Mutating an antibody against an HTH-type transcriptional regulator

The target is an HTH-type transcriptional regulator from the TACK group, or possibly one domain of it: MQSQSSIEEGKNIKKPQKAGIFEENGVLYVNGDEYIIRVTSALANSTRLFILKYIKEHESDVGEIADLIKQSKANASAQIKKLEEAGLIRTTYKPGQRGVKKITVSNVKQIVINLE

The starting antibody Fv, numbered sequentially along each chain: VH: QVQLQQSGPGLVKPSQTLSLTCGISGDSGSKDFLLLNWLRQSPSRGLEWLGRTLISDKVYNDYAVSMKSRITINPDTSRNQFSLQLNSVTPEDTAVYYCARASFEESDDAQYYFDVWGRGTLVTVSS VL: QSVLTQPPSASGTPGQRVTISCSGSSSNIGDNEVNWYQQVPGKPPKLLIYYSNNRPSGVSDRFSGSKSGTSASLAISGLQSEDEADYYCEALDSSLKEYVFGGGTKLTVL

Here is the predicted structure of the unmutated complex.
């Protein structure tokens, strides 16, 4: 009697690694040269790294960040934008005293850079 | 463009609950939030803001002080709808009721403006 | 009584410039921006001016807004028959923490 083992194929279609920045469960996956440069450039600044670490513990508006880094709101907004474009922080909206406030938050715990 | 479609009964008896629904359709762009409001208009009181729901990471509701004891606004994101309930109505609650979407320019504690309105629903409170 | 005060009516002839005033207090117009709405009879309000002097896309440049102190003004130049409508001002009131409206101005084009 011929014994035969079969490996079930066809359900594991090879999937190309998408270029981009993707977040899952606090892990930021970074694929492709353009996105790797964007994320590493965002982190290669002591002020932005400090902002990122602060936001992880404290939801903050741009005014609070400006006060924290002792810079203008325009400067703080520019730093926040670089972090946001890298996927390291995001913004949400909450009621304020008068209207609506834009708040920065981060859930990123780990960054995985794929060089392939 | 966002569009708002209102529905609900046009006649309610005194002491009962007024209930209205507003459907949201169309392309809102890539906004990370919705800011939805109920207003009403009557000859005796003019235009009045009743309350809002802010849908972002969470849902935040706020109501006019004069309405807080009687009003509930319920978002239903699974059906792209939000509703108004107004308890214990009297003839003074007779009005055209509007749902409206608001927008604002991003700034600290931004004031908003009502840029999309539903067609209105006349609700008459009468025996 | 409306929190913001508007004249109940205004009128003009085609081609004229007409202004509609809106009076408030320090807690509303004084501290905050003013929005304006046009309402054609039988229809909902339509945003006409936001943040005191901005026009949304699709609103004619014949409409303009301004504010000074605790008062605001809507100006309509080159008056046309289709401008016949009710006009409402609106602002946030910081003391009430509510959005408040004027009583409306009925504009008649003669």
């Amino acid at each position: 009697m011929q014994s035969q083992s079969s490996i079930e194929e066809g359900k594991n279609i090879k999937k190309p690694q998408k270029a981009g920045i993707f977040e899952e469960n606090g892990v930021l996956y970074v694929n492709g040269d353009e996105y790797i440069i964007r994320v590493t450039s965002a982190l290669a600044n002591s002020t932005r790294l400090f902002i990122l670490k602060y936001i992880k513990e404290h939801e903050s508006d741009v005014g609070e960040i400006a006060d924290l880094i002792k810079q203008s709101k325009a400067n703080a907004s520019a730093q926040i934008k670089k972090l946001e474009e890298a996927g390291l922080i995001r913004t949400t909206y909450k009621p304020g005293q008068r209207g609506v406030k834009k708040i920065t938050v981060s859930n990123v715990k780990q960054i995985v850079i794929n060089l392939e | 463009q966002v569009q708002l479609q209102q529905s609900g009964p046009g006649l309610v008896k005194p002491s009962q609950t007024l209930s209205l629904t507003c459907g949201i359709s169309g392309d809102s762009g890539s906004k990370d939030f919705l800011l939805l409001n109920w207003l009403r208009q009557s000859p005796s009181r003019g235009l009045e803001w009743l309350g809002r729901t802010l849908i972002s990471d969470k849902v935040y509701n706020d109501y006019a002080v004069s309405m807080k004891s009687r009003i509930t606004i319920n978002p239903d994101t699974s059906r792209n709808q939000f509703s108004l309930q107004l308890n214990s109505v009297t003839p003074e609650d007779t009005a055209v009721y509007y749902c409206a979407r608001a927008s604002f320019e991003e700034s600290d504690d931004a004031q908003y403006y009502f840029d999309v309105w539903g067609r209105g629903t006349l609700v008459t409170v009468s025996s | 009584q409306s929190v913001l005060t508007q004249p109940p009516s205004a009128s003009g002839t085609p081609g004229q410039r007409v202004t509609i005033s809106c009076s408030g207090s320090s807690s509303n117009i004084g501290d905050n921006e003013v929005n304006w709405y046009q309402q054609v009879p039988g229809k909902p309000p339509k945003l006409l001016i936001y943040y005191s002097n901005n026009r949304p896309s699709g609103v004619s440049d014949r409409f303009s807004g301004s504010k000074s102190g605790t008062s605001a003004s809507l100006a309509i130049s080159g008056l046309q028959s289709e401008d016949e409508a009710d006009y409402y001002c609106e602002a946030l009131d910081s003391s009430l923490k509510e959005y408040v409206f004027g009583g409306g101005t009925k504009l008649t084009v003669l």

All structures here were computed, and effects on binding were judged from those models and their scores rather than measured.

The first mutant combined heavy-chain Y60->R and E106->H. It was far inferior to the starting design by the score. Y60, in CDR-H2, had rested against target K94 and P95, while E106, in CDR-H3, had formed a salt bridge with target K102 and a hydrogen bond with Y93. The mutant could not be placed reliably on the target, so its contacts are unknown. Putting arginine near one lysine and removing the acid beside another may both have hurt.

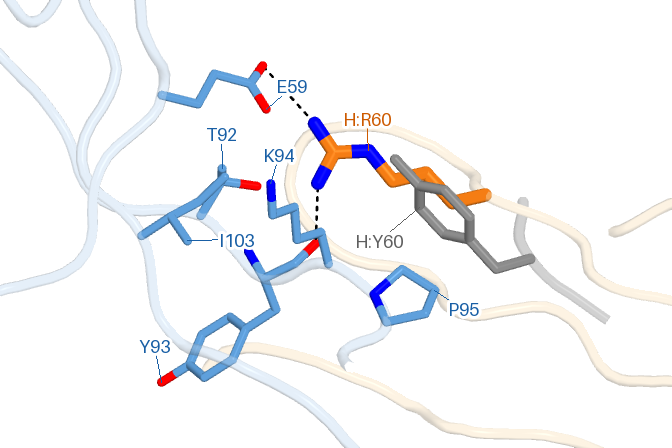
Heavy-chain Y60->R near target K94 and P95, with the old side chain in gray, the new one in orange and target residues in blue. Throughout, dashed lines are the polar contacts of just the one model drawn; the text goes by what most predictions agree on, which may be fewer bonds.

Heavy-chain F33->T and F104->W came next, and predicted affinity was higher. T33, in CDR-H1, still touched target Y93, and W104, in CDR-H3, lay against target Y93 and V100 as the phenylalanine had. Elsewhere, heavy-chain S56 and Q111 gained hydrogen bonds to target T92 and R98, respectively. Tryptophan's broader ring plausibly covered the aromatic and aliphatic patch more fully, though neither mutation was tested alone. This mutant became the current lead.

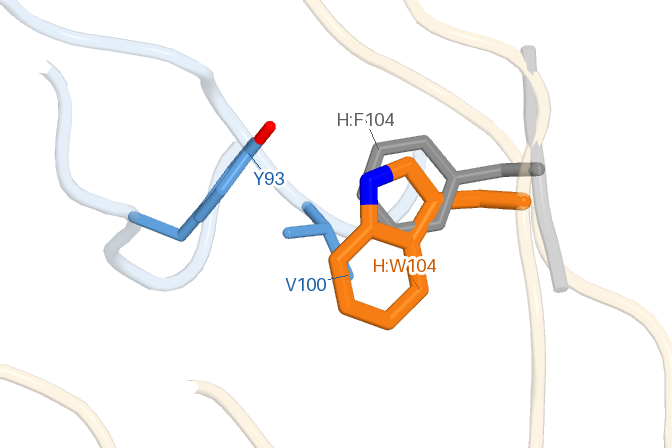
Heavy-chain F104->W beside target Y93 and V100.

Heavy-chain L54->I with A110->T was predicted to be damaging. L54 had reached both K94 and P95 on the target, whereas isoleucine reached only P95. T110 kept alanine's backbone hydrogen bond with target V100, but heavy-chain S56 and D57 lost their hydrogen bonds to target T92. Isoleucine branches closer to the backbone than leucine does, which may have shifted how CDR-H2 sat on this strand.

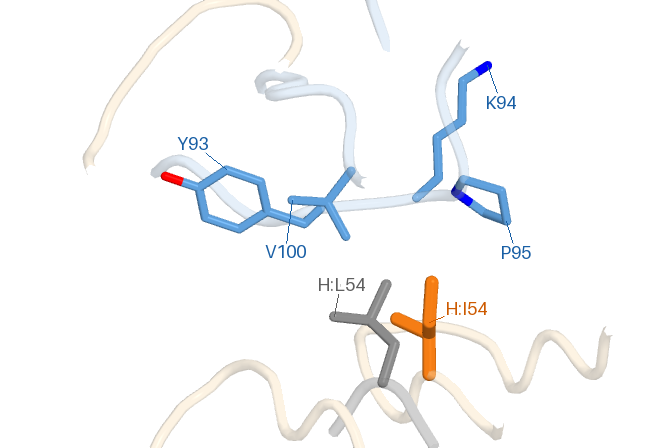
Heavy-chain L54->I near target K94 and P95.

Another mutant carried heavy-chain Y60->T, D109->S and A110->G. Its predicted affinity was far lower than the current lead's, and no dependable complex emerged. D109 had nestled against the target's G96 to G99 turn, hydrogen bonding to its backbone, and A110 had paired with the backbone of target V100. Serine has less reach than aspartate, glycine could loosen the loop, and threonine offers little of tyrosine's surface to target K94 and P95. Any of these could have contributed.

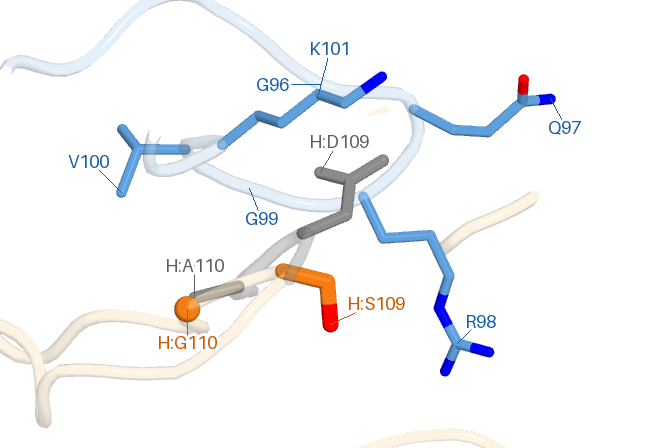
Heavy-chain D109->S and A110->G beside target Q97, R98, G99 and V100.

Heavy-chain Y60->R was then paired with S107->T, a combination predicted to be severely damaging. The model again found no convincing way to dock the antibody. S107 had only grazed target K102, and threonine is a modest change. Suspicion therefore fell on Y60, since every mutant lacking that ring had fared badly, although always with other mutations present.

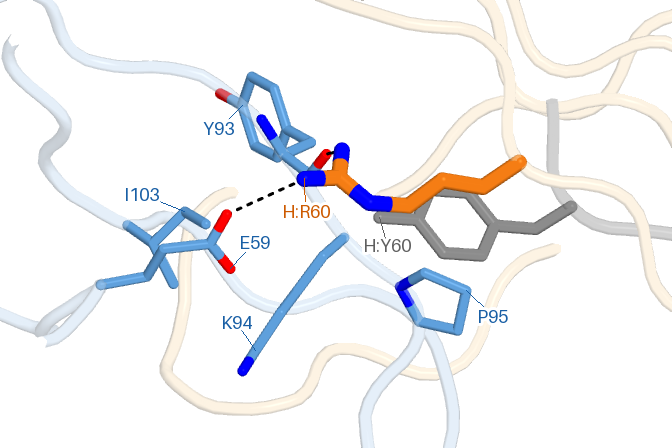
Heavy-chain Y60->R near target Y93, K94 and P95.

With heavy-chain L35->G, L54->G and D109->N, the score was far inferior. L35 had made only slight contact with target V100, but L54 had covered target K94 and P95, and glycine leaves no side chain for that job. Asparagine keeps aspartate's shape without the charge, which may suit the backbone NH groups of the target's turn less well. The binding mode was too uncertain to separate these explanations.

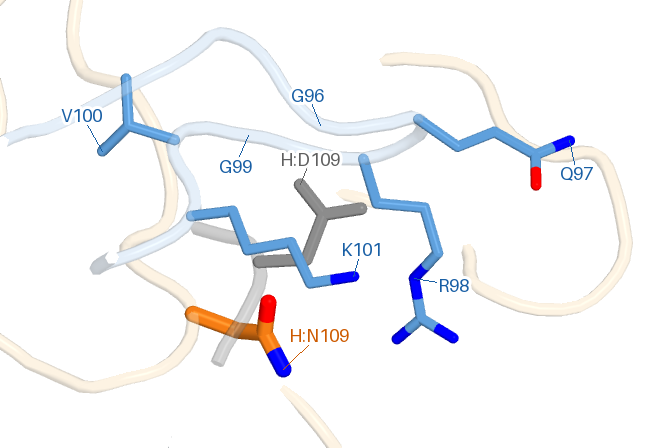
Heavy-chain D109->N beside the target turn from G96 to G99.

Heavy-chain D57->L, W104->Y and E106->F together gave a much lower predicted affinity. D57 had formed a salt bridge with target R90 and a hydrogen bond with T92, and E106 had paired with target K102. Both acids became hydrophobic while the ring facing target Y93 and V100 shrank. No trustworthy structure resulted, so it is only an inference that too much polar pairing went at once.

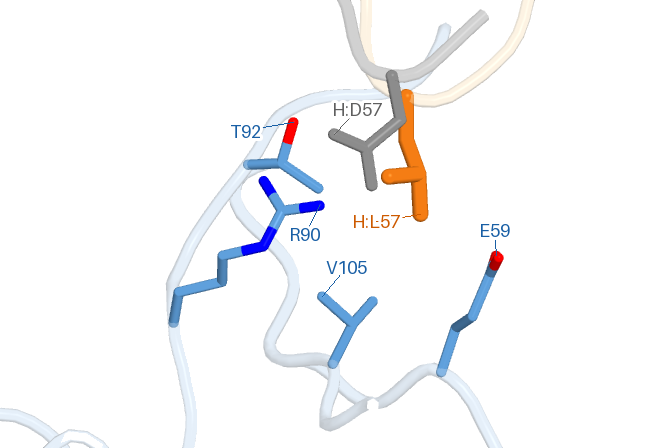
Heavy-chain D57->L near target E59, R90 and T92.

The neighboring mutations heavy-chain S56->L and D57->Y were predicted to be very damaging. Serine had hydrogen bonded to target T92 and the backbone of Y93, with D57 holding target R90 and T92 beside it. Two bulky side chains may have crowded this close approach to the strand, but the modelled placement was too unsure to show it.

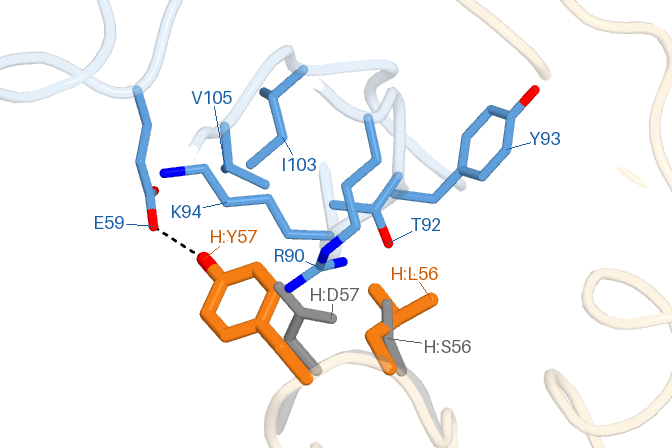
Heavy-chain D57->Y and S56->L near target R90, T92 and Y93.

Heavy-chain S56->I with D109->N was also far inferior by the score, and yielded no reliable complex. Isoleucine put a branched hydrocarbon where a small hydroxyl had met target T92 and Y93, and asparagine again removed the charge facing the target's turn. Both positions had featured in earlier setbacks, so either could have been responsible.

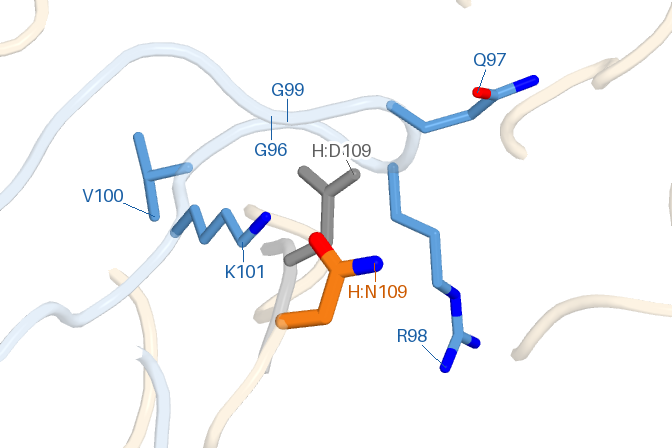
Heavy-chain D109->N next to target Q97, R98 and G99.

For heavy-chain T33->M, D109->M and A110->W, predicted affinity dropped sharply. M33 lost steady contact with the target. M109 left the turn and took over the backbone pairing with target V100, while W110 leaned on target R98. Heavy-chain D57 also lost its hold on target R90 and T92. CDR-H3 seemed to have slipped by one residue along the target, perhaps because the large side chains did not fit the original arrangement.

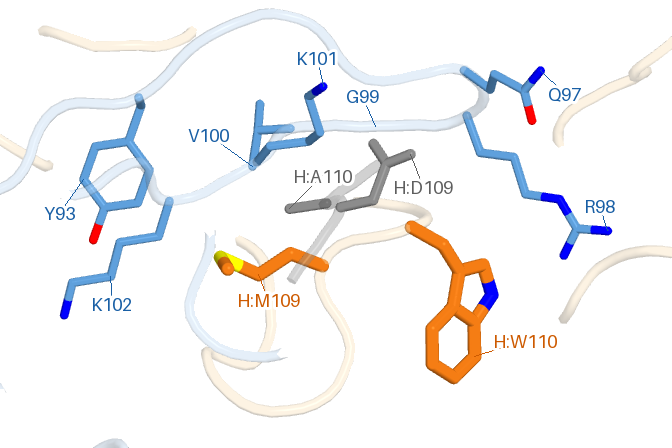
Heavy-chain D109->M and A110->W near target R98, G99 and V100.

Heavy-chain S56->A and light-chain Y99->L were predicted to be tolerated, scoring about level with the current lead. Alanine gave up serine's hydrogen bonds but still sat against target Y93. Light-chain L99 lost tyrosine's bond to the backbone of target R98, and heavy-chain Q111 let go of that arginine too. Those bonds thus looked dispensable. Set beside the leucine and isoleucine mutants, this suggested that small size mattered more than the hydroxyl at heavy-chain position 56. Neither mutation was kept.

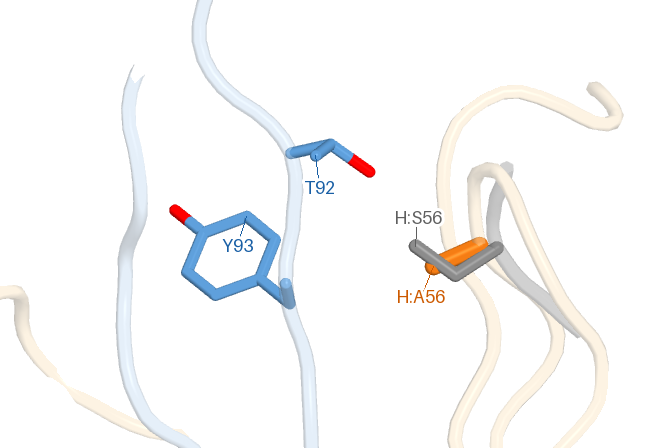
Heavy-chain S56->A beside target T92 and Y93.

Heavy-chain D57->N and Q111->E, together with light-chain D31->S, were predicted to be advantageous. N57 gave up the salt bridge with target R90, instead hydrogen bonding to target E59 and touching T92 and V105. Heavy-chain K58 and Y60 also engaged target E59, so removing a negative charge may have let CDR-H2 approach that acid. E111 turned glutamine's hydrogen bond with target R98 into a salt bridge, while light-chain S31, like the aspartate before it, only brushed R98. The shares of the gain could not be separated, and all three mutations entered the current lead.

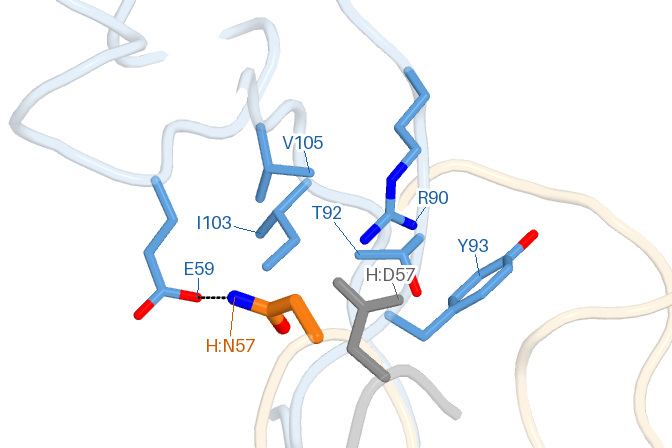
Heavy-chain D57->N among target E59, R90, T92 and V105.

Heavy-chain N57->L with D108->Y was inferior by the score. Leucine kept the contacts with target T92 and V105 but could not hydrogen bond to E59. Y108 retained aspartate's backbone pairing with target K102 and added contact with target D61 and V62. The extra surface apparently did not make up for losing the amide at 57, the acid at 108, or both.

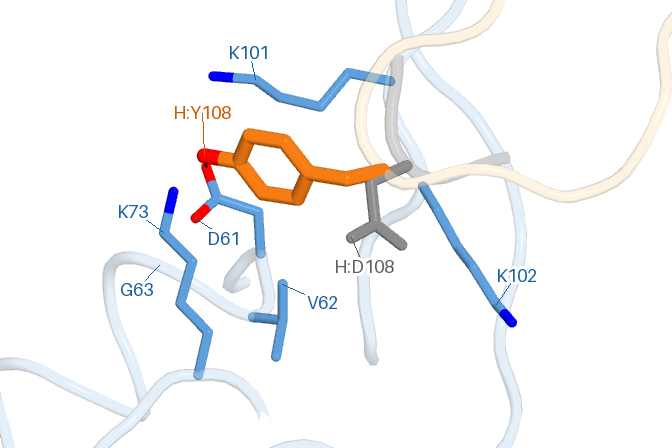
Heavy-chain D108->Y near target D61, V62 and K102.

Heavy-chain D108->Y was tried again, now with L54->F, and predicted affinity was lower. F54 reached target Y93 and V100 as well as K94 and P95. Y108 lay against target V62 and K102 and hydrogen bonded to S77, while heavy-chain N57 lost touch with target V105. The mostly richer contacts did not explain the decline. D108->Y was common to both setbacks, hinting that an acid suits this spot near target K102 better.

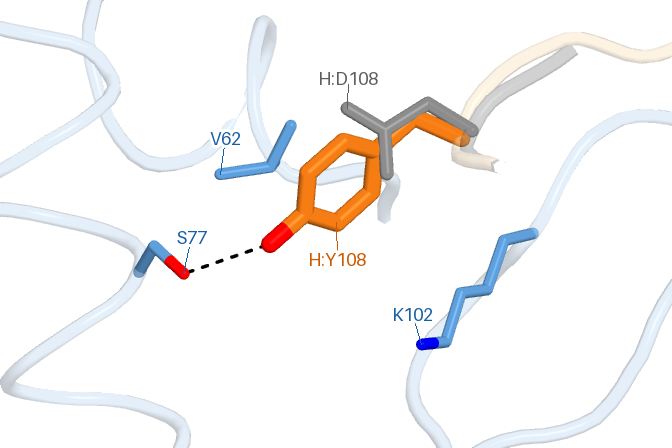
Heavy-chain D108->Y with target V62, S77 and K102.

A mutant with heavy-chain D32->N and T33->Y plus light-chain N32->F was superior by the score. Heavy-chain N32 traded a salt bridge with target R90 for a hydrogen bond to T92. Y33 lost threonine's bond to target T92 but kept the contact with Y93, now with an aromatic ring. In CDR-L1, F32 settled against target R98, which asparagine had only skimmed. An aromatic face suits arginine's flat, charged end, a plausible part of the shared gain. These mutations were carried into the current lead.

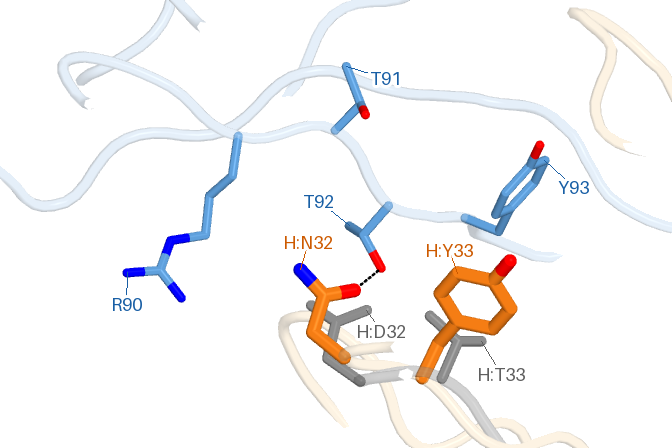
Heavy-chain D32->N and T33->Y near target R90, T92 and Y93.

Heavy-chain L34->I, E106->P and D108->E left predicted affinity essentially unchanged. Neither residue at 34 made steady contact with the target. Proline gave up the salt bridge with target K102 and only grazed Y93, while E108 kept the backbone pairing with K102 and added contact with it and target V62. Either the salt bridge mattered little or the longer acid at 108 compensated. These mutations were not adopted.

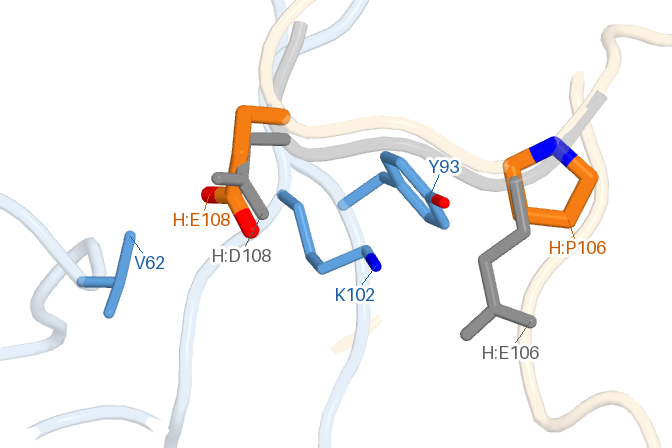
Heavy-chain D108->E and E106->P near target V62, Y93 and K102.

The best design overall was the lead containing heavy-chain D32->N, F33->Y (by way of threonine), D57->N, F104->W and Q111->E, with light-chain D31->S and N32->F. It was far superior to the start by the score, and its interface was modelled with confidence.

Its sequence: VH: QVQLQQSGPGLVKPSQTLSLTCGISGDSGSKNYLLLNWLRQSPSRGLEWLGRTLISNKVYNDYAVSMKSRITINPDTSRNQFSLQLNSVTPEDTAVYYCARASWEESDDAEYYFDVWGRGTLVTVSS VL: QSVLTQPPSASGTPGQRVTISCSGSSSNIGSFEVNWYQQVPGKPPKLLIYYSNNRPSGVSDRFSGSKSGTSASLAISGLQSEDEADYYCEALDSSLKEYVFGGGTKLTVL

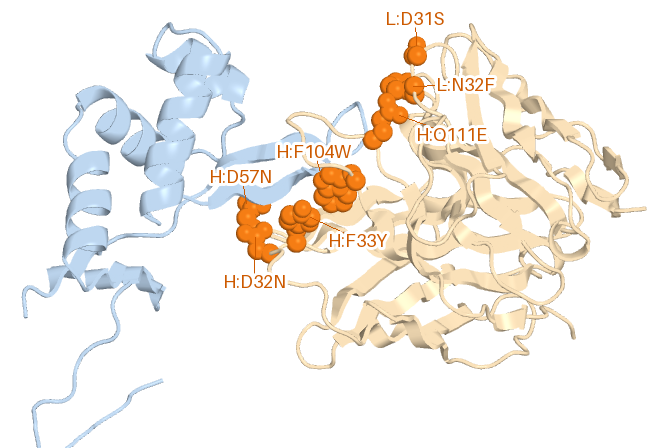
The final complex, with the target in pale blue, the antibody in pale orange and the side chains that differ from the start as orange spheres.

The predictions favor a binder that grips the target's strands and turn from T92 to K102. They favor aromatic rings at heavy-chain 33 and 104 against target Y93, with W104 also covering V100, and heavy-chain L54 and Y60 over target K94 and P95. Near target T92, the preferred heavy-chain residues were a small one at 56 and neutral amides at 32 and 57, with N57, K58 and Y60 meeting target E59. Salt bridges to target R90 proved dispensable in the models.

In heavy-chain CDR-H3, the predictions favor backbone pairing from 108 and 110 to target K102 and V100, with an acid at 108, alanine at 110, and D109, which ended up paired with target K101. Target R98 was best served by the charge of heavy-chain E111 and the hydrophobic surfaces of light-chain F32 and L92. The changes to avoid, with the caution that each was tested alongside others, are all on the heavy chain: replacing L54, Y60 or D109, putting bulky hydrophobic side chains at 56, 57 or 110, and placing tyrosine at 108.